A binder for this site on a beta/gamma crystallin from Streptomycetaceae faces a mixed chemical problem. Greasy side chains lie on strands beside acidic and amide groups, and a neighbouring loop rich in glycine offers little but backbone. The binder, a nanobody, has to cover the nonpolar surface without stranding the polar groups. Every structure and binding outcome described here is a computational prediction rather than a measurement.

The target sequence is: MGMDIGIGRKARIGLAVTFGAAAMLALGASPAFAQEGNFTVGSGSCVAIEEIQLQSTSTGLHDFMENNPIQASATDPYWCRFSLIDNGTEVWHSTGAGSGWWADGPGHNMQACVERWYNGTRLSHTCGPIN

The starting nanobody is: QVQLQESGGGLVQAGGSLRLSCAASGTTYGIDIFGWYRQAPGKERELVAGITIRGVAHYADSVKSRFTISRDNAKNTVYLQMNSLKPEDTAVYYCAARPRSGFNQFYWGQGTQVTVSS

In silico complex, binder last:
Amino acid sequence: MGMDIGIGRKARIGLAVTFGAAAMLALGASPAFAQEGNFTVGSGSCVAIEEIQLQSTSTGLHDFMENNPIQASATDPYWCRFSLIDNGTEVWHSTGAGSGWWADGPGHNMQACVERWYNGTRLSHTCGPIN
Amino acid sequence: QVQLQESGGGLVQAGGSLRLSCAASGTTYGIDIFGWYRQAPGKERELVAGITIRGVAHYADSVKSRFTISRDNAKNTVYLQMNSLKPEDTAVYYCAARPRSGFNQFYWGQGTQVTVSS
Repeated sequence: MGMDIGIGRKARIGLAVTFGAAAMLALGASPAFAQEGNFTVGSGSCVAIEEIQLQSTSTGLHDFMENNPIQASATDPYWCRFSLIDNGTEVWHSTGAGSGWWADGPGHNMQACVERWYNGTRLSHTCGPIN
Repeated sequence: QVQLQESGGGLVQAGGSLRLSCAASGTTYGIDIFGWYRQAPGKERELVAGITIRGVAHYADSVKSRFTISRDNAKNTVYLQMNSLKPEDTAVYYCAARPRSGFNQFYWGQGTQVTVSS
């Protein structure tokens, strides 16, 4: 959960959304939220760290997320795609560069994703926890 | 224009230890990701370990618990402590680095030979 009282922990509030193993009940906000931390996303040739950190801004402490690729093997025709998804919409991507810090405070439900591709065919798609 | 210089390779008996080092130069922004890769004869180069500027590490399954990656950000240097070495660890080990300031490519060292004898 959040580490600092000055900034509210981002809470996922949804009328119809339940995350985690309790999906069969689908009642209320059953949050599968990440807290600040570092989460490995992907495997094999395409791996990133989803980094979630409270940072000081001019308006206080806010959560930020970074997709930080740690392995991005691009042996043609295999390649990696790294992305940030905010509220279900892709807002950033690369084939190997890191995203830098993106605001992930109130109004944002962000996750980092990693894909492995063979030419034009996606072989895998993995995302870290939403925050 | 990042330049990488590996050191610390050599011949060691099975069960022994080695420590590899790699110093990076040619950047004012520091290194966002350091990595160690290895390539045995007839095989593809594979990731051994990687580490972020904040010290978050990722390891290949084949080396978990035996190898430790670390870095000294003040020296722009990454290390690989290799313990309980096996003949299967014999390879050329390459340092790789991705600079912090938005470059999207890894730079590579020339490699250092590690040979583990039975």

Residues are numbered sequentially along each chain, without an antibody numbering scheme.

In the starting model, the binder's CDR1 loop rests Ile33 on target Asn68 and Ile70, while its Asp32 sits near the like charge of target Glu66. From CDR2, Thr52, Val56 and His58 together cover target Asn38, Val47, Ile49 and Ile70, and framework Leu47 meets target Gln71. From CDR3, Arg98 hydrogen bonds to target Asn68 and the backbone of Pro69 and Gly96, and Asn104 lies against target Ala97. This design is the first running best, and each mutant is made from, and compared with, the running best of the moment.

Introduced into this binder, proline in place of Ile33 and glutamate in place of Arg54 are a large predicted setback for binding. Proline keeps the contact with target Ile70 but loses Asn68. In CDR2, the arginine only grazes target Glu51, Gln53 and Trp101, whereas glutamate sets a negative charge beside Glu51, a plausible source of repulsion. Binder Val56 also leaves target Ile49, and a new hydrogen bond from binder Tyr37 to the target's Ile70 backbone does not compensate.

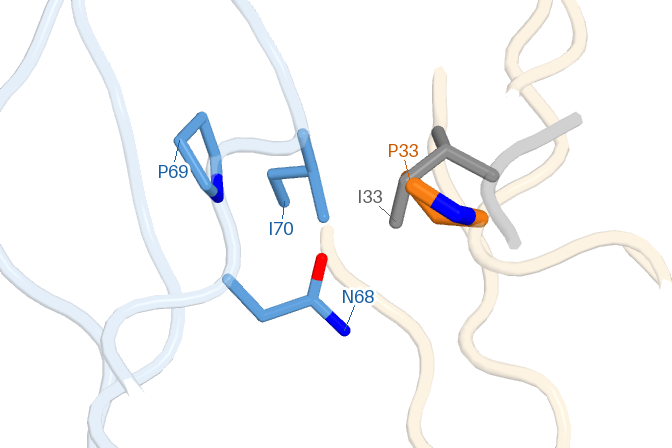
Proline in place of binder Ile33 near target Asn68, Pro69 and Ile70, with the old side chain gray, the new one orange and target residues blue. The close-ups each come from a single predicted structure, whose polar contacts are dashed; the text counts only contacts that most of the models share.

The binder bearing glutamate in place of both Ile33 and Phe106 is predicted to underperform the running best by far. It finds no reliable binding position, so its contacts cannot be read. Both original side chains are nonpolar and face target Ile70, CDR3's Phe106 only lightly, and charged groups probably make poor neighbours for that hydrocarbon.

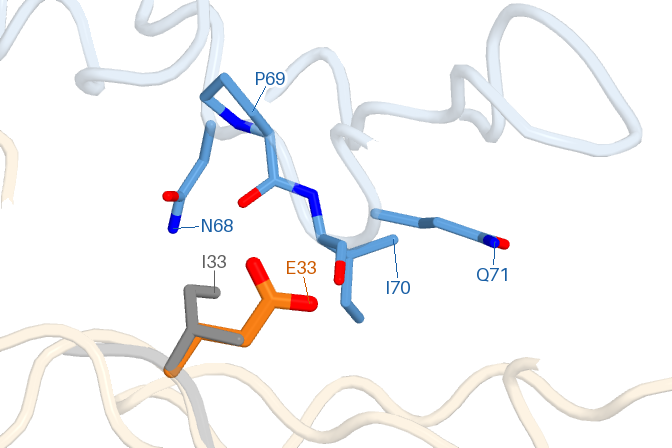
Glutamate in place of binder Ile33, overlaid on the earlier pose, with target Asn68, Pro69, Ile70 and Gln71.

Two changes are made to the binder: leucine in place of Gly50 and leucine in place of Arg98. The computed outcome for binding is a steep decline, with no dependable placement on the target. Leucine cannot supply the arginine's hydrogen bonds to target Asn68, Pro69 and Gly96. At CDR2 position 50 it also adds bulk close to target Ile70, so either mutation could be responsible.

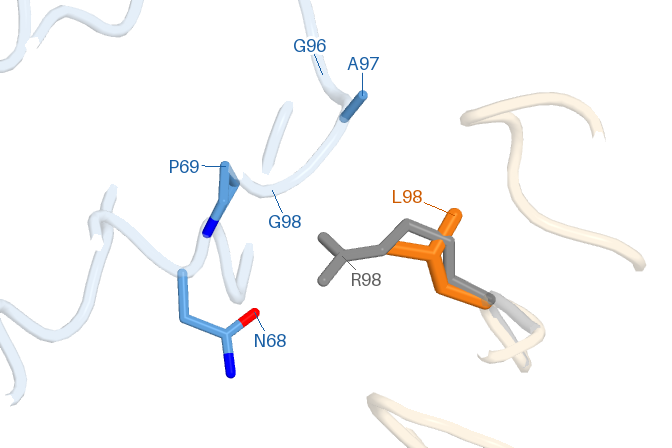
Leucine in place of binder Arg98, overlaid on the earlier pose, with target Asn68, Pro69 and Gly96 to Gly98.

With asparagine in place of Asp32 and aspartate in place of Gln105, the target is expected to be bound far worse than by the running best. The modelled complex is uncertain, and the earlier contacts do not explain why: asparagine removes a like charge near target Glu66, and Gln105 in CDR3 has no stable partner on the target.

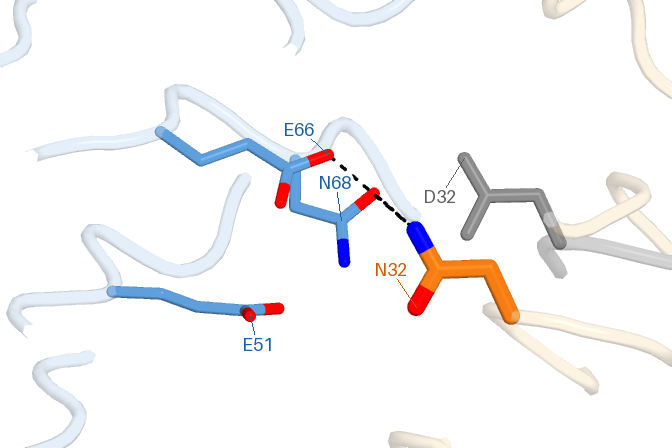
Asparagine in place of binder Asp32, with target Glu51, Glu66 and Asn68.

Introduced together, asparagine in place of His58 and tyrosine in place of Phe106 are a major setback for predicted binding, leaving no convincing pose. The histidine ring lies on target Val47 and Ile70, which a smaller amide may cover poorly. Tyrosine adds a hydroxyl to a ring at the edge of Ile70, and its share of the loss is unknown.

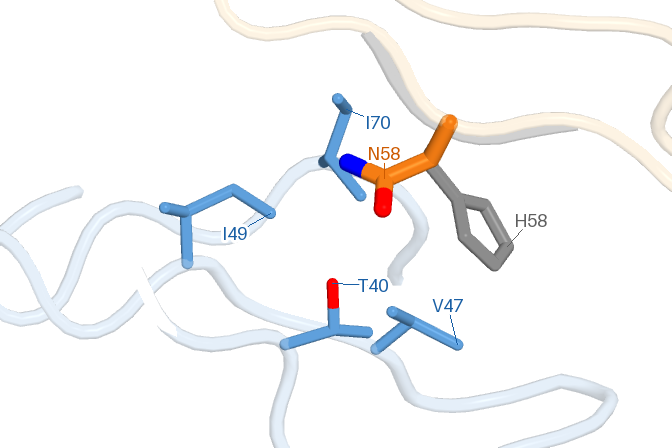
Asparagine in place of binder His58, overlaid on the earlier pose, with target Thr40, Val47, Ile49 and Ile70.

The binder bearing glutamate in place of Asp32 and asparagine in place of Thr52 falls far short of the running best in the prediction, and cannot be docked with confidence. Glutamate retains the negative charge near target Glu66. Asparagine gives up the threonine's methyl group, which may matter against nonpolar target Ile49.

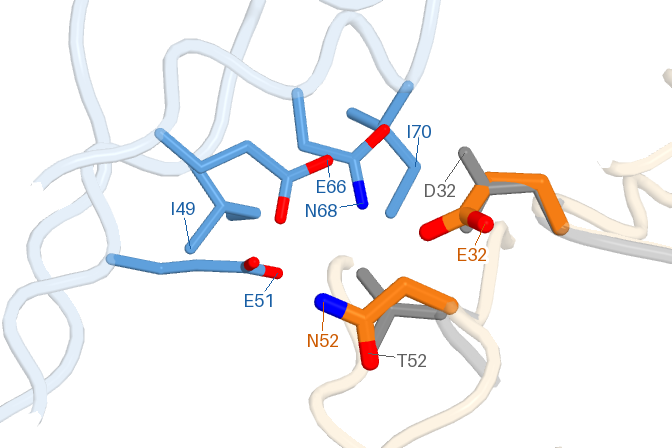
Asparagine in place of binder Thr52 and glutamate in place of Asp32, overlaid on the earlier pose, with target Ile49, Glu51, Glu66, Asn68 and Ile70.

The next mutant carries tryptophan in place of Ile33 and tyrosine in place of Phe103. The predicted outcome is a sharp decline, without a trustworthy complex. Ile33 already sits against target Asn68 and Ile70, so an indole may be too large there. Phe103, in CDR3, merely brushes target Ala97, which gives little basis for judging the tyrosine.

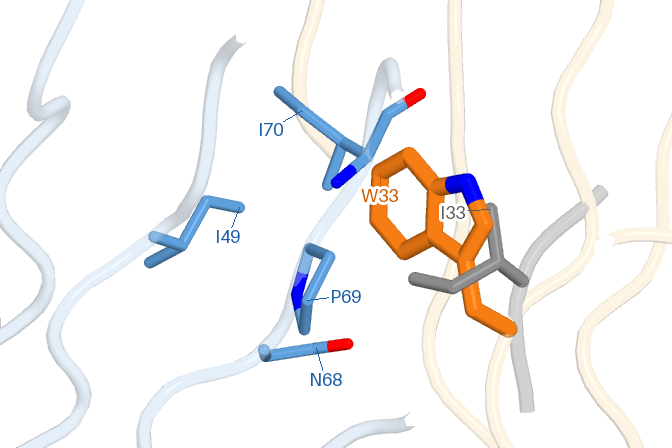
Tryptophan in place of binder Ile33, with target Ile49, Asn68, Pro69 and Ile70.

With lysine in place of Asn104 and tyrosine in place of Phe106, the target is predicted to be bound much more weakly, and the pose is unresolved. A long, positive side chain may suit the surface at target Ala97 less well than asparagine does. However, this tyrosine has now appeared in two poor mutants and is also a suspect.

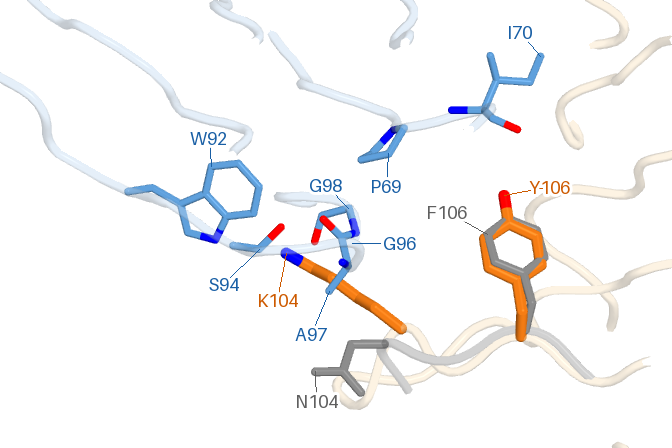
Lysine in place of binder Asn104 and tyrosine in place of Phe106, overlaid on the earlier pose, with target residues including Ile70, Trp92, Gly96 and Ala97.

Introduced into the binder, histidine in place of Arg98 and valine in place of Asn104 are a severe computed setback. No clear binding mode emerges. Histidine can form hydrogen bonds, but is probably too short to bridge target Asn68 and the nearby backbone as arginine does. The effect of valine beside target Ala97 cannot be separated out.

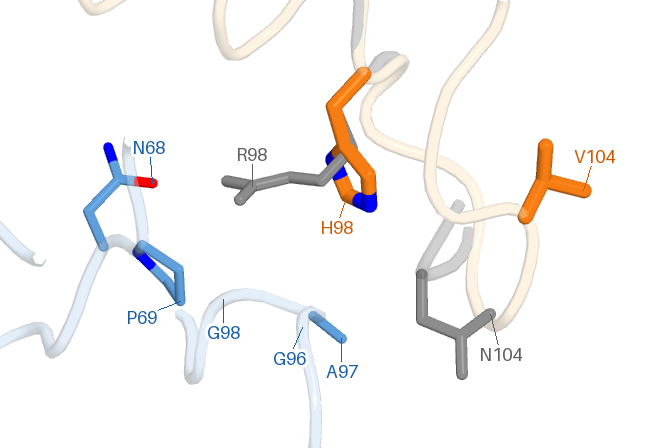
Histidine in place of binder Arg98 and valine in place of Asn104, overlaid on the earlier pose, with target Asn68, Pro69 and Gly96 to Gly98.

The binder bearing serine in place of Arg100 and tryptophan in place of Phe106 is predicted to outperform the running best. Neither residue at position 100 holds a steady target contact, and tryptophan, like phenylalanine, only skims target Ile70. The visible gain is at binder Ser101, which now hydrogen bonds to target Glu66 and pairs backbone to backbone with target Gly98. The mutations may let CDR3 settle differently against the target. Both are carried forward.

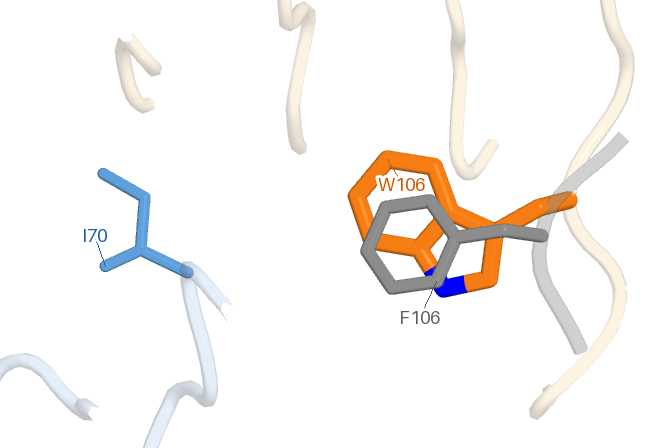
Tryptophan in place of binder Phe106, with target Ile70.

Two changes are made to this new running best: asparagine in place of Asp32 and serine in place of Phe103. The modelled outcome for binding is an improvement, and both are kept. Asn32 trades the like charge near target Glu66 for a hydrogen bond to target Asn68. Ser103 lightly touches target Ala97 and Gly98, and binder Ser101 gains a hydrogen bond to the target's Gly100 backbone. The same asparagine fared badly alongside Asp105 in the starting design, a reminder that a pair's result is no verdict on either member.

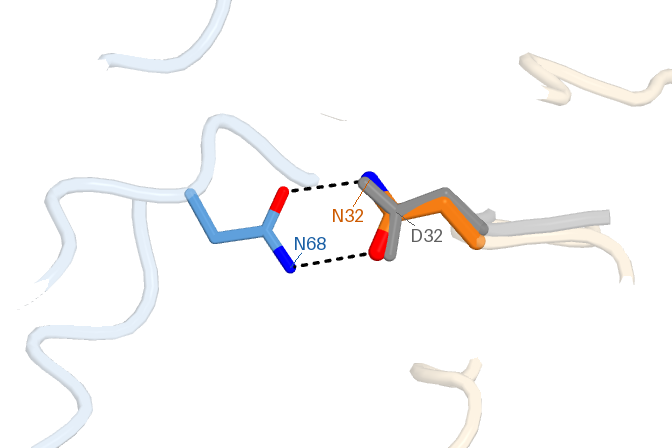
Asparagine in place of binder Asp32, with target Asn68.

With valine in place of Thr52 and lysine in place of Arg98, the target is expected to be bound far less well, with no credible pose. Valine keeps the threonine's shape but drops its hydroxyl, at a position now only loosely touching target Ile49, Glu51, Asn68 and Ile70. Lysine keeps the charge but lacks the broad guanidinium group that links target Asn68 and the Pro69 backbone, so charge alone may not suffice.

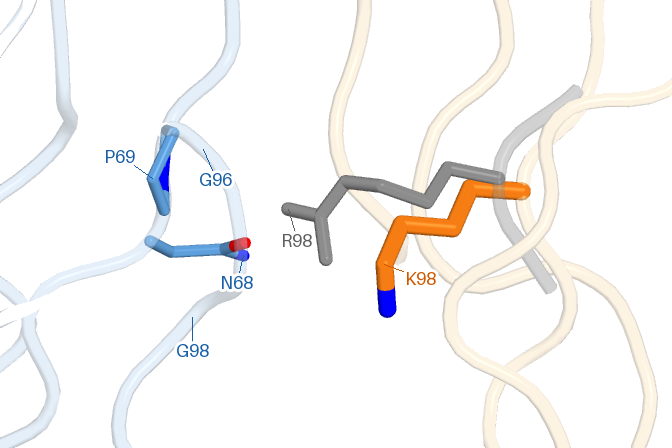
Lysine in place of binder Arg98, overlaid on the earlier pose, with target Asn68, Pro69, Gly96 and Gly98.

Introduced into the binder, valine in place of Ile33 and leucine in place of Gly102 are a predicted improvement, and this mutant becomes the running best. Valine gives up target Asn68 but stays on Ile70, where binder Thr52 now joins it, perhaps because the shorter side chain leaves room. Leu102 extends a faint CDR3 contact with target Ala97 and Gly98 to Ser99 and Gly100, although binder Ser101 loses its bond to Gly100. Neither mutation can claim the gain alone.

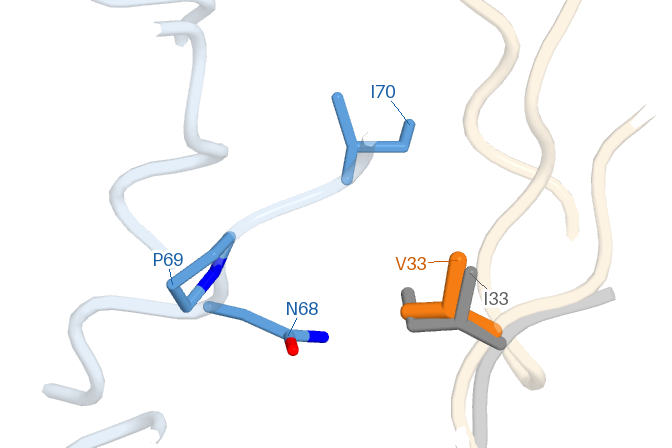
Valine in place of binder Ile33, with target Asn68, Pro69 and Ile70.

The binder bearing phenylalanine in place of Thr52 and valine in place of Arg54 is computed to underperform the running best by a wide margin. In the running best, Arg54 now forms salt bridges with target Glu51 and Glu66 and leans on Trp101. Valine forfeits these and only grazes target Asn38, a likely cause of the decline. Phe52 keeps target Ile49 and Ile70 and adds Asn68, and binder Arg98 gains contact with target Pro69, but binder His58 slips off Ile70.

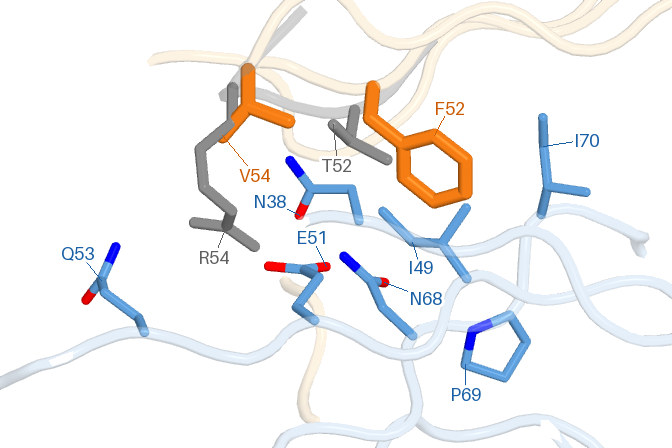
Phenylalanine in place of binder Thr52 and valine in place of Arg54, with target residues including Asn38, Ile49, Glu51, Asn68 and Ile70.

The next mutant has valine in place of Ser101 and glutamate in place of Asn104. The predicted outcome is essentially no change, and the running best stays. Valine preserves the main-chain hydrogen bond to target Gly98, which needs no particular side-chain group, and adds packing on Glu66 and Gly98. Glutamate covers target Gly96 and Ala97 as asparagine does, and binder Arg98 settles against target Pro69. The extra contact brings no evident benefit.

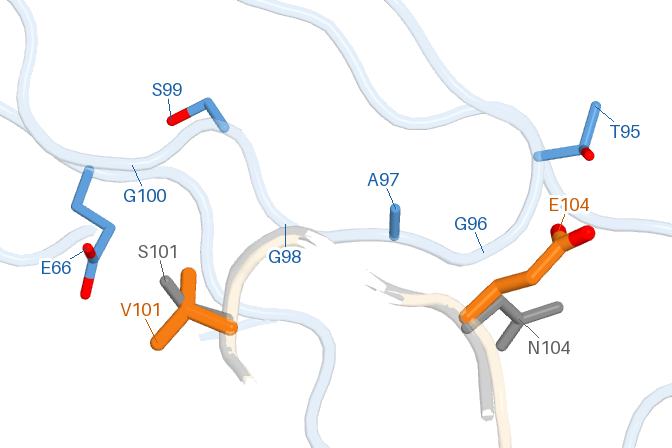
Valine in place of binder Ser101 and glutamate in place of Asn104, with target Glu66 and Thr95 to Gly100.

With histidine in place of Val33 and arginine in place of Ser101, the target is predicted to be bound far worse, and the binder's position is uncertain. A polar ring may fit badly where valine meets target Ile70. Arginine might seem to suit the nearby target Glu66, but its bulk could disturb the backbone pairing with Gly98.

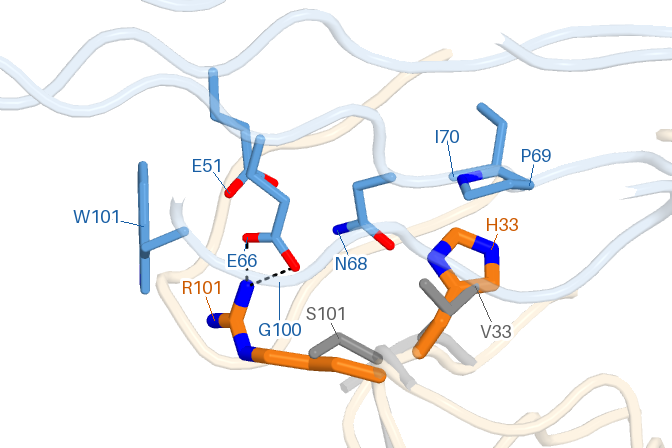
Arginine in place of binder Ser101 and histidine in place of Val33, with target residues including Glu51, Glu66, Asn68, Ile70 and Trp101.

Introduced together, glutamate in place of Arg98 and asparagine in place of Ser103 are a large setback for modelled binding, again without a firm pose. Glutamate cannot donate the hydrogen bond that the target's Pro69 carbonyl accepts from arginine. Ser103 has only slight contact with target Ala97 and Gly98, making position 98 the likelier cause.

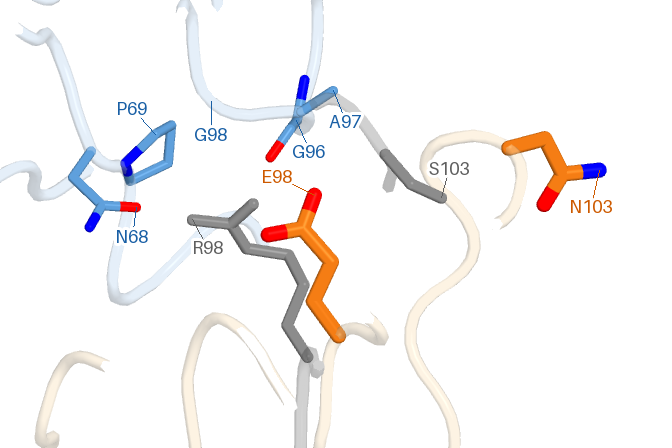
Glutamate in place of binder Arg98 and asparagine in place of Ser103, overlaid on the earlier pose, with target Asn68, Pro69 and Gly96 to Gly98.

The binder bearing isoleucine in place of Asn104 and valine in place of Trp106 is predicted to underperform the running best. Isoleucine retains the contacts with target Gly96 and Ala97. Trp106 by now spreads across target Ile70, Gln71 and Ala72, and valine holds none of them. Binder Tyr37 also loses its hydrogen bond to the target's Ala72 backbone, and binder Trp108 leaves that residue, suggesting that the indole supports this whole edge of the interface.

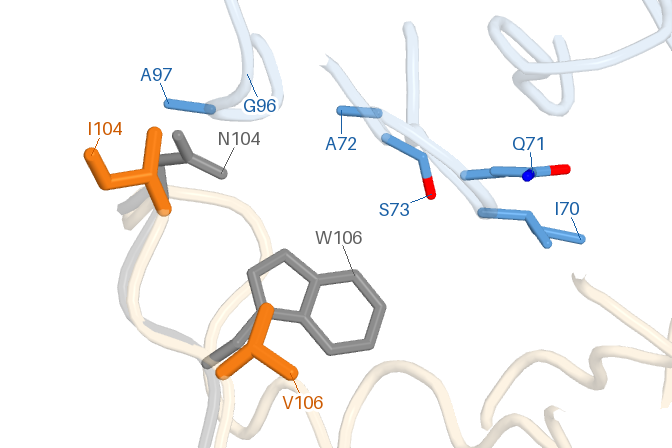
Isoleucine in place of binder Asn104 and valine in place of Trp106, with target Ile70 to Ser73, Gly96 and Ala97.

The best design overall therefore carries Asn32, Val33, Ser100, Leu102, Ser103 and Trp106. It is predicted to bind far better than the starting nanobody, with a confidently modelled interface.

Its sequence is: QVQLQESGGGLVQAGGSLRLSCAASGTTYGINVFGWYRQAPGKERELVAGITIRGVAHYADSVKSRFTISRDNAKNTVYLQMNSLKPEDTAVYYCAARPSSLSNQWYWGQGTQVTVSS

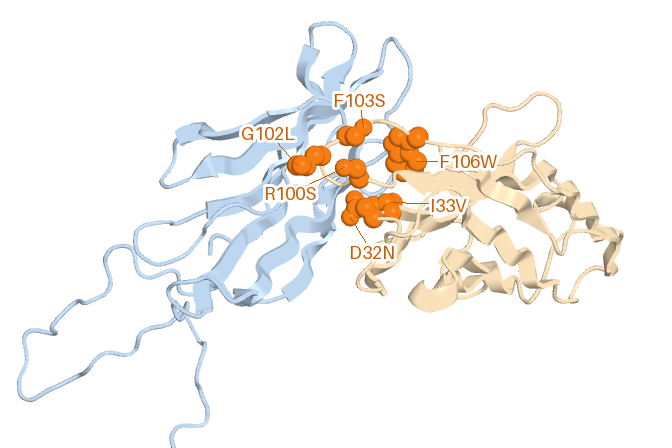
The whole final complex, with the target pale blue, the binder pale orange and side chains that differ from the start as orange spheres.

Because the mutations come in pairs, what this target wants at any one position remains an inference. The predictions favor covering its nonpolar patch at Val47, Ile49 and Ile70 with the binder's compact Val33, Thr52 and Val56 and the ring of His58. They favor a broad tryptophan at binder position 106 over target Ile70 to Ala72, with framework Tyr37, Leu47 and Trp108 completing that edge.

On the polar side, they favor arginine at binder position 54 for target Glu51 and Glu66, arginine at 98 for target Asn68 and the Pro69 backbone, and a neutral amide at 32 for Asn68. Along the target's glycine-rich loop, a small residue at binder position 101 can pair its backbone with Gly98, while position 104 accepts asparagine or glutamate against Gly96 and Ala97. The choices to avoid, on these predictions, are acids facing the target's glutamates, charged or bulky groups at binder position 33, a small side chain at 106, and any replacement of the two anchoring arginines.